User: What does the starting design look like, and how does it sit? It is a 67-residue minibinder against the ribonuclease VapC from Actinomycetospora, or possibly one domain of it.

Target sequence: MIVLDTNVVSDLARHRRPVALDDWIATEVDDIAVSAVSIAEVEAGIAIMPVGARREGVDGDVRFVVDDVLEGNVIDFDRAAAEQYGAVVAARRAAGRPISVPDAQIAAICRARGATLATRNTRDFEHTGVTVFDPSS

Starting binder: MTAKELSERIEEVREQMKELREERERKEKDGTLSEEEGIRMKKEYNYLIRLLFRLLRELQKAEDEEQ

Model: All structures and binding effects here are computed predictions, with no laboratory measurement behind them. The binder presents two helices. The first lies against target Phe64 and Asp68. The second runs from target Glu71, across a nonpolar patch that includes Leu12, Ile25 and Val69, to the loop holding Arg16 and Arg17.

User: Leu56, in the binder's second helix, rests against target Arg17. Does p.Leu56Gly improve binding?

Model: No, predicted binding is worse. Gly56 has no lasting target contact, and binder Ile49 loses target Val69, although contacts appear elsewhere, including a salt bridge from binder Arg14 to target Asp61. Glycine probably both uncovers the nonpolar stem of Arg17 and loosens the helix. The starting design remains the running best.

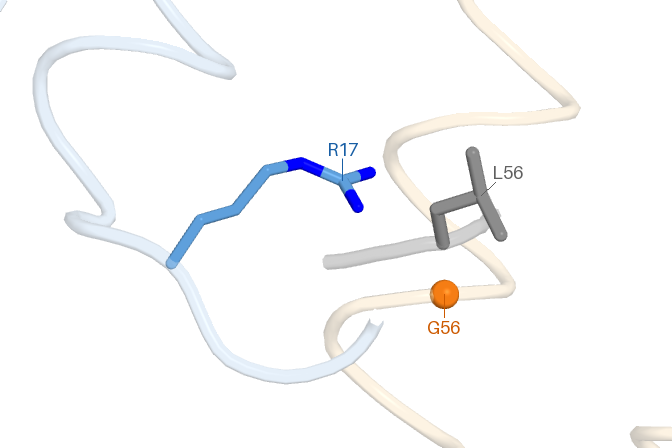
The substitution p.Leu56Gly near target Arg17, with the old side chain in gray, the new residue in orange and target residues in blue. The close-ups each come from a single predicted structure, whose polar contacts are dashed; the text follows the consensus of the predictions, so the two can differ.

User: Phe53, in the same binder helix, nestles among target Leu12, Ile25 and Val69. Following p.Phe53Tyr, how does the binder compare with the running best?

Model: It is predicted to bind better. Tyr53 keeps those contacts, adds target Arg17 and hydrogen-bonds to the backbone of target Leu12. The ring still suits the nonpolar patch, and the added hydroxyl finds a polar partner, which likely explains the gain. This mutant becomes the running best.

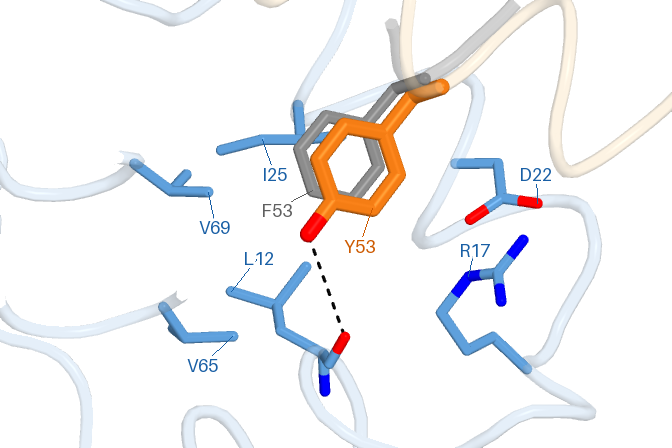
The substitution p.Phe53Tyr among target Leu12, Arg17, Asp22, Ile25, Val65 and Val69.

User: Arg40, early in the binder's second helix, has no persistent target contact. Would you keep p.Arg40Ala or drop it?

Model: Either way; predicted binding hardly shifts. Ala40 also stays clear of the target, and alanine suits a helix, so there is apparently little to lose. The running best keeps Arg40.

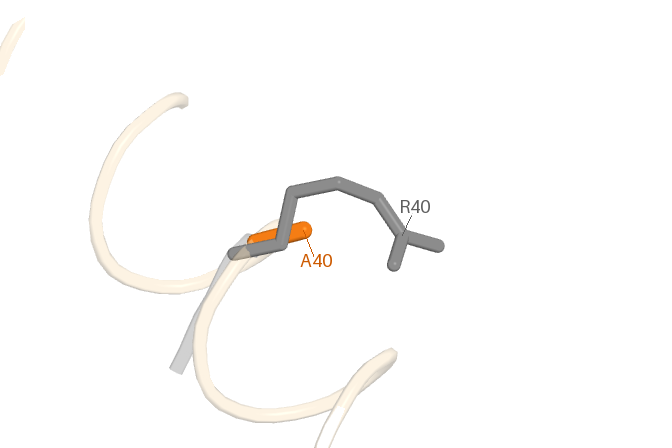
The substitution p.Arg40Ala, with no target residue close enough to draw.

User: Nearby, binder Lys42 forms a salt bridge with target Glu71. Imagine a mutant differing from the running best only by p.Lys42Asn. How would its affinity compare?

Model: Its predicted affinity is lower. Asn42 makes no regular target contact, probably because it is too short and lacks the charge to hold Glu71. A new salt bridge from binder Arg14 to target Asp61 does not appear to compensate. Lys42 stays.

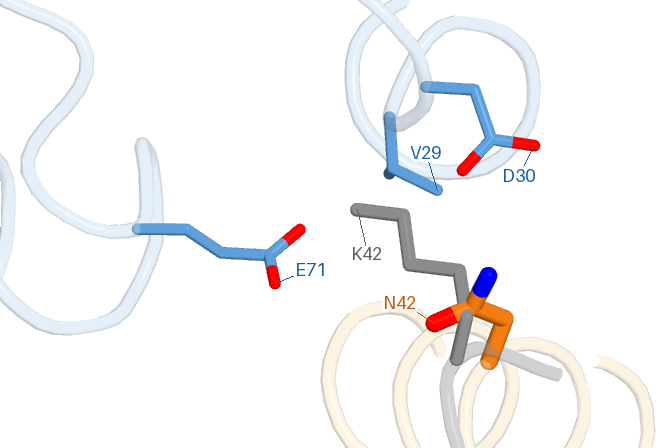
The substitution p.Lys42Asn with target Val29, Asp30 and Glu71.

User: In the running best, second-helix Arg57 touches target Val19, pairs with Asp22 and hydrogen-bonds to the backbone of Arg17 and Pro18. Do you estimate that p.Arg57Gly strengthens, weakens or preserves binding?

Model: It weakens binding, by this estimate. Gly57 only grazes target Arg17 and Asp22, while binder Gln60 gains a hydrogen bond to the Arg17 backbone. Losing a large side chain that reaches the target is the likely cost, perhaps along with some helix stability. Arg57 is retained.

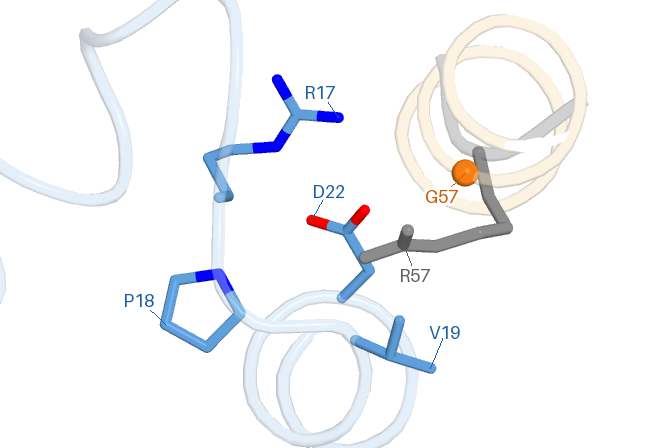
The substitution p.Arg57Gly beside target Arg17, Pro18, Val19 and Asp22.

User: Back at binder Leu56, which leans on target Arg17, does p.Leu56Pro improve binding?

Model: No, predicted binding is far worse. The mutant cannot be placed reliably on the target, so there are no trustworthy contacts to describe. Proline lacks a backbone amide hydrogen and tends to kink helices, which could misalign this whole binding face. Leu56 stays.

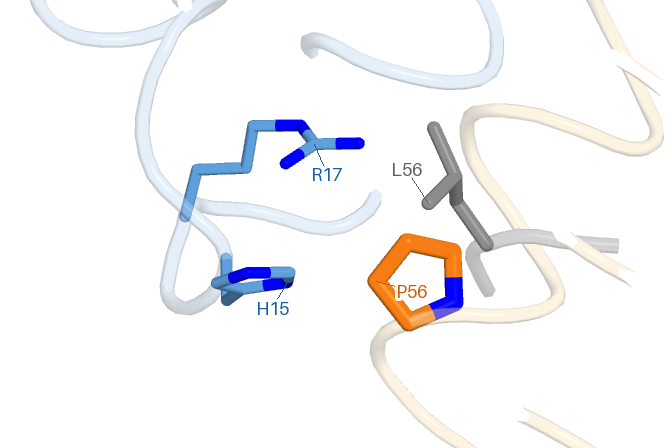
The substitution p.Leu56Pro near target His15 and Arg17.

User: Met17, in the binder's first helix, lies against target Phe64 and Asp68. With p.Met17Glu, how does the mutant compare with the running best?

Model: It is predicted to bind far worse. The binder adopts a different pose, in which its Glu17 forms a salt bridge with target Arg17. In the original pose, a carboxylate would face an aromatic ring and another acid, a poor setting that plausibly drives the move. The substitution is discarded.

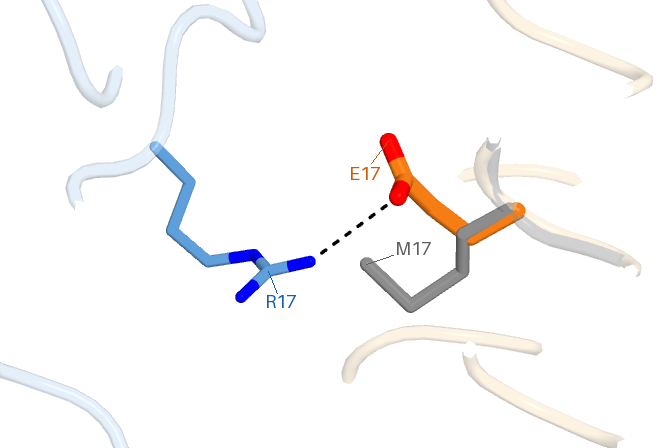
The substitution p.Met17Glu with target Arg17, the old binder laid onto the new pose.

User: One helical turn earlier, binder Arg14 also touches target Phe64. Would you keep or drop p.Arg14Lys?

Model: Keep it; predicted binding improves. Lys14 meets the same Phe64 and retains the positive charge. Its slimmer side chain might fit the ring more comfortably, but the contacts don't explain the gain. The running best now carries Lys14 and Tyr53.

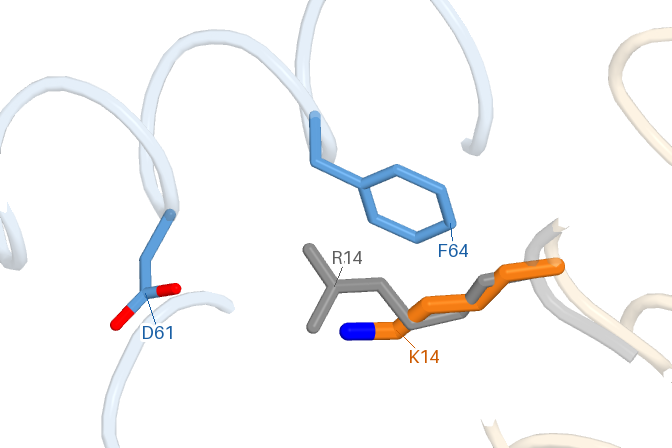
The substitution p.Arg14Lys beside target Asp61 and Phe64.

User: Binder Leu52 reaches target Phe64 from the second helix. If p.Leu52Tyr were the only change to the running best, how would affinity compare?

Model: Predicted affinity is roughly unchanged. Tyr52 also sits against Phe64, suggesting that an aliphatic or an aromatic side chain can cover this part of the ring. The running best keeps Leu52.

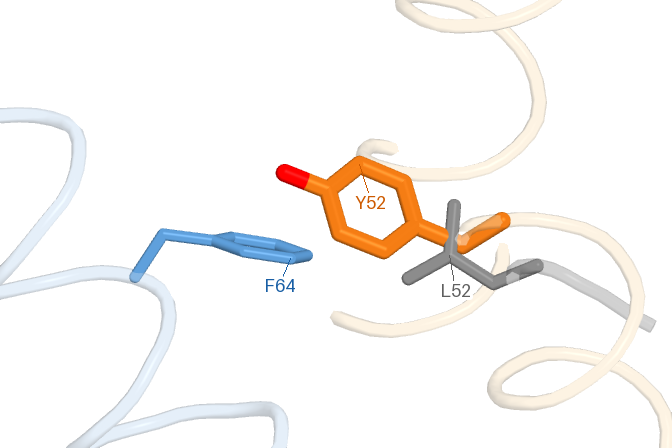
The substitution p.Leu52Tyr next to target Phe64.

User: Consider binder Met17 again, against target Phe64 and Asp68. What is your estimate for p.Met17His: does it strengthen, weaken or preserve binding?

Model: It weakens binding greatly, by this estimate. His17 touches and hydrogen-bonds to target Asp68 but gives up Phe64. Binder Tyr45 loses its hold on Asp68, and binder Asn46 its hydrogen bond to target Asp30, though other contacts form, including binder Lys14 with target Asp61. Both polar replacements abandon Phe64, so methionine's flexible, nonpolar chain seems to be what this site needs. Met17 stays.

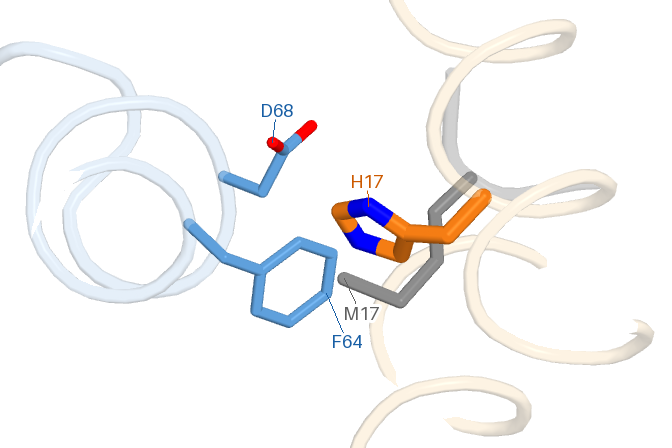
The substitution p.Met17His with target Phe64 and Asp68.

User: In the current running best, binder Arg57's only consistent partner is target Val19. Does p.Arg57His improve binding?

Model: No, the prediction is roughly neutral. His57 still touches Val19, which may be enough. Binder Gln60 gains a hydrogen bond to the target Arg17 backbone, while binder Asn46 loses target Asp30, and binder Tyr53 loses Arg17 and its hydrogen bond to target Leu12. Evidently some contacts can shift with little net effect. The running best is unchanged.

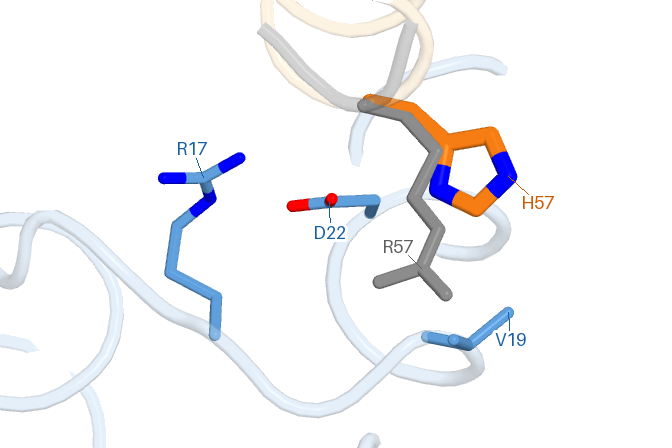
The substitution p.Arg57His near target Arg17, Val19 and Asp22.

User: If p.Arg57Asn replaces that same arginine against target Val19, how does the mutant compare with the running best?

Model: It is predicted to bind worse. Asn57 touches target Asp22 in place of Val19. Binder Gln60 and Asn46 change as they do with histidine, and binder Glu63 gains a salt bridge to target Arg16. Asparagine probably offers too little surface for Val19 and no positive charge for the nearby acids. It is not adopted.

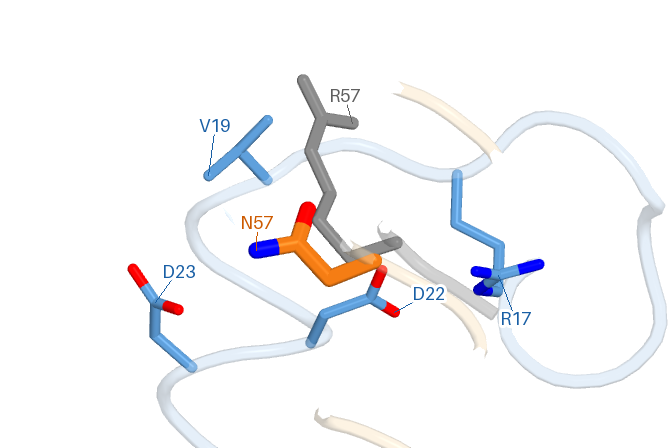
The substitution p.Arg57Asn with target Arg17, Val19, Asp22 and Asp23.

User: Starting again from binder Arg57 on target Val19, would you keep or drop p.Arg57Glu?

Model: Drop it; predicted binding suffers. Glu57 leaves Val19 and brings a negative charge close to target Asp23. The surrounding contacts shift just as in the neutral histidine mutant, so the likelier causes are local: repulsion and the lost Val19 contact.

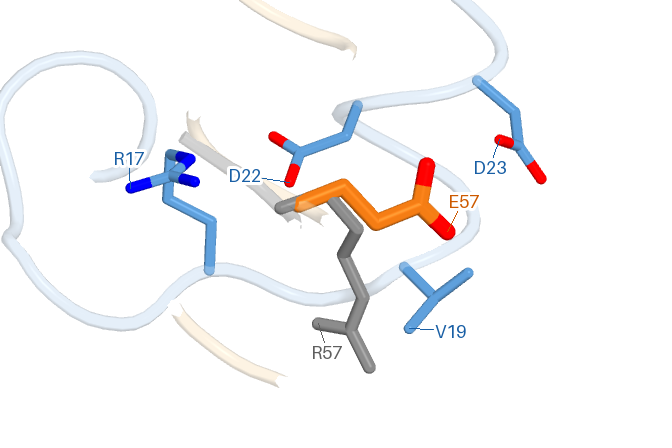
The substitution p.Arg57Glu with target Arg17, Val19, Asp22 and Asp23.

User: Imagine the running best with only p.Arg57Lys, at that position facing target Val19. How would its affinity compare?

Model: Predicted affinity is comparable. Lys57 trades Val19 for contact with target Asp22 and a salt bridge to Asp23. Binder Leu56 and Gln60 gain hydrogen bonds to target Arg17, while binder Tyr53 loses that residue and binder Asn46 loses target Asp30. It seems that either covering Val19 or pairing with the acids will do, and glycine, asparagine and glutamate manage neither. Arg57 remains in place.

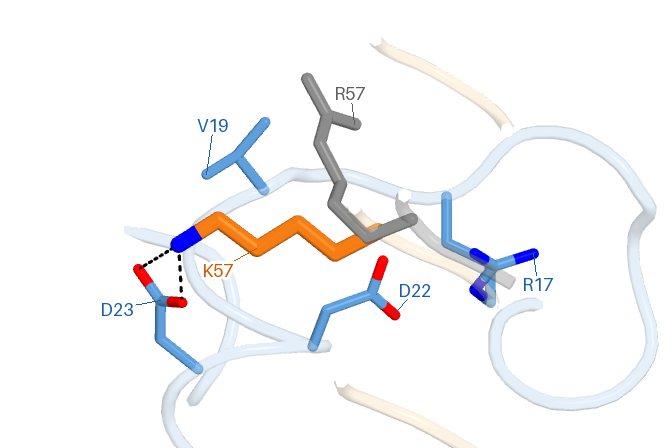
The substitution p.Arg57Lys with target Arg17, Val19, Asp22 and Asp23.

User: Tyr45, in the binder's second helix, contacts target Asp68 and Glu71 and hydrogen-bonds to the Asp68 backbone. Would you estimate that p.Tyr45His strengthens, weakens or preserves binding?

Model: It strengthens binding, by this estimate. His45 keeps Glu71, but now touches target Val69 and hydrogen-bonds to its backbone. Binder Met17 moves from target Asp68 to Val69, and binder Arg21 settles against target Asp67 and Asp68. The smaller ring may let both helices seat more snugly. His45 joins Lys14 and Tyr53 in the running best.

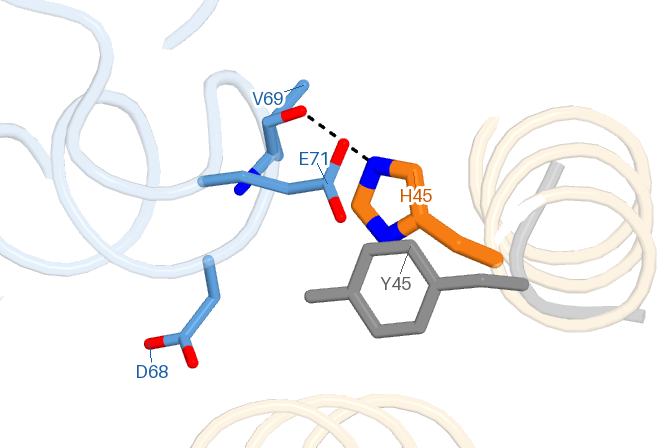
The substitution p.Tyr45His beside target Asp68, Val69 and Glu71.

User: In that design, first-helix Lys18 touches target Phe64. Does p.Lys18Ile improve binding?

Model: No, it is about neutral in the prediction. Ile18 also meets Phe64, presumably supplying the nonpolar surface that lysine's carbon chain already offers. The running best keeps Lys18.

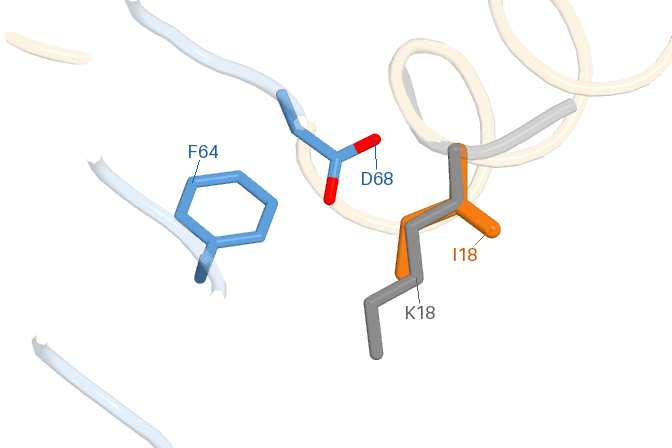
The substitution p.Lys18Ile near target Phe64 and Asp68.

User: Ile39, early in the binder's second helix, makes no sustained target contact. After p.Ile39Ala, how does the mutant compare with the running best?

Model: It is predicted to bind comparably. Ala39 likewise stays off the interface, which probably explains the indifference. Ile39 is retained.

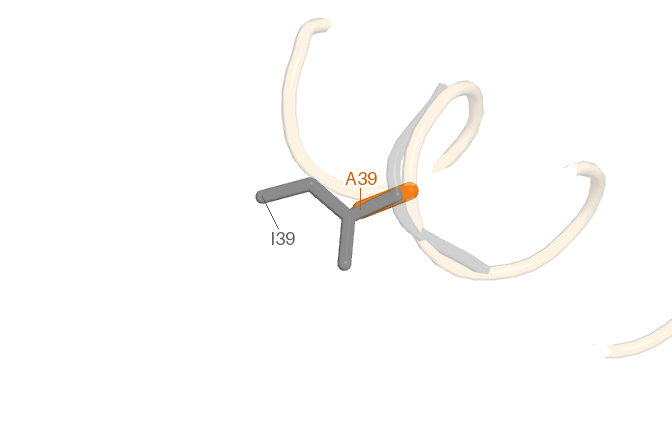
The substitution p.Ile39Ala, with no target residue near enough to show.

User: Which design is best overall?

Model: The one carrying p.Arg14Lys/p.Tyr45His/p.Phe53Tyr. It is predicted to bind far better than the starting design, and its interface is modelled with confidence.

Final binder: MTAKELSERIEEVKEQMKELREERERKEKDGTLSEEEGIRMKKEHNYLIRLLYRLLRELQKAEDEEQ

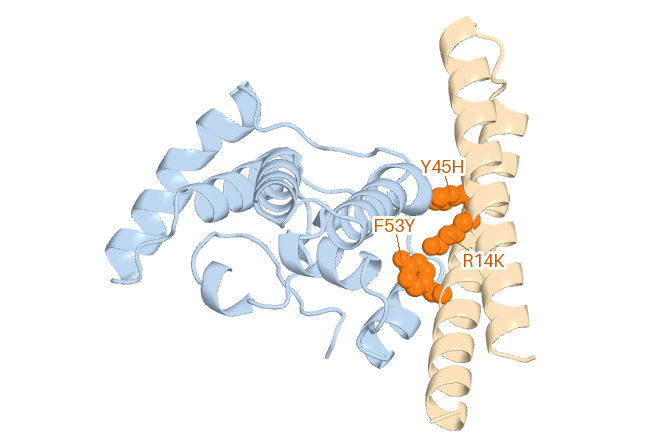
The whole final complex, with the target pale blue, the binder pale orange and the side chains that differ from the start as orange spheres.

User: So what does this target want from a binder?

Model: The predictions favor nonpolar cover for target Phe64, with methionine at binder position 17, where glutamate and histidine are both very costly. Around that ring, lysine does better than arginine at binder position 14, while 52 accepts leucine or tyrosine and 18 accepts lysine or isoleucine.

On the binder's second helix, they favor rings that combine packing with a hydrogen bond to the target backbone: Tyr53 at target Leu12, and His45 at target Val69. They also favor Lys42 opposite target Glu71, Leu56 against target Arg17, and arginine, lysine or histidine at 57, facing target Val19, Asp22 and Asp23. Binder positions 39 and 40 each tolerate alanine.

The predictions argue against glycine or proline within this contact stretch, asparagine at binder positions 42 or 57, and negative charge beside the target's aspartates.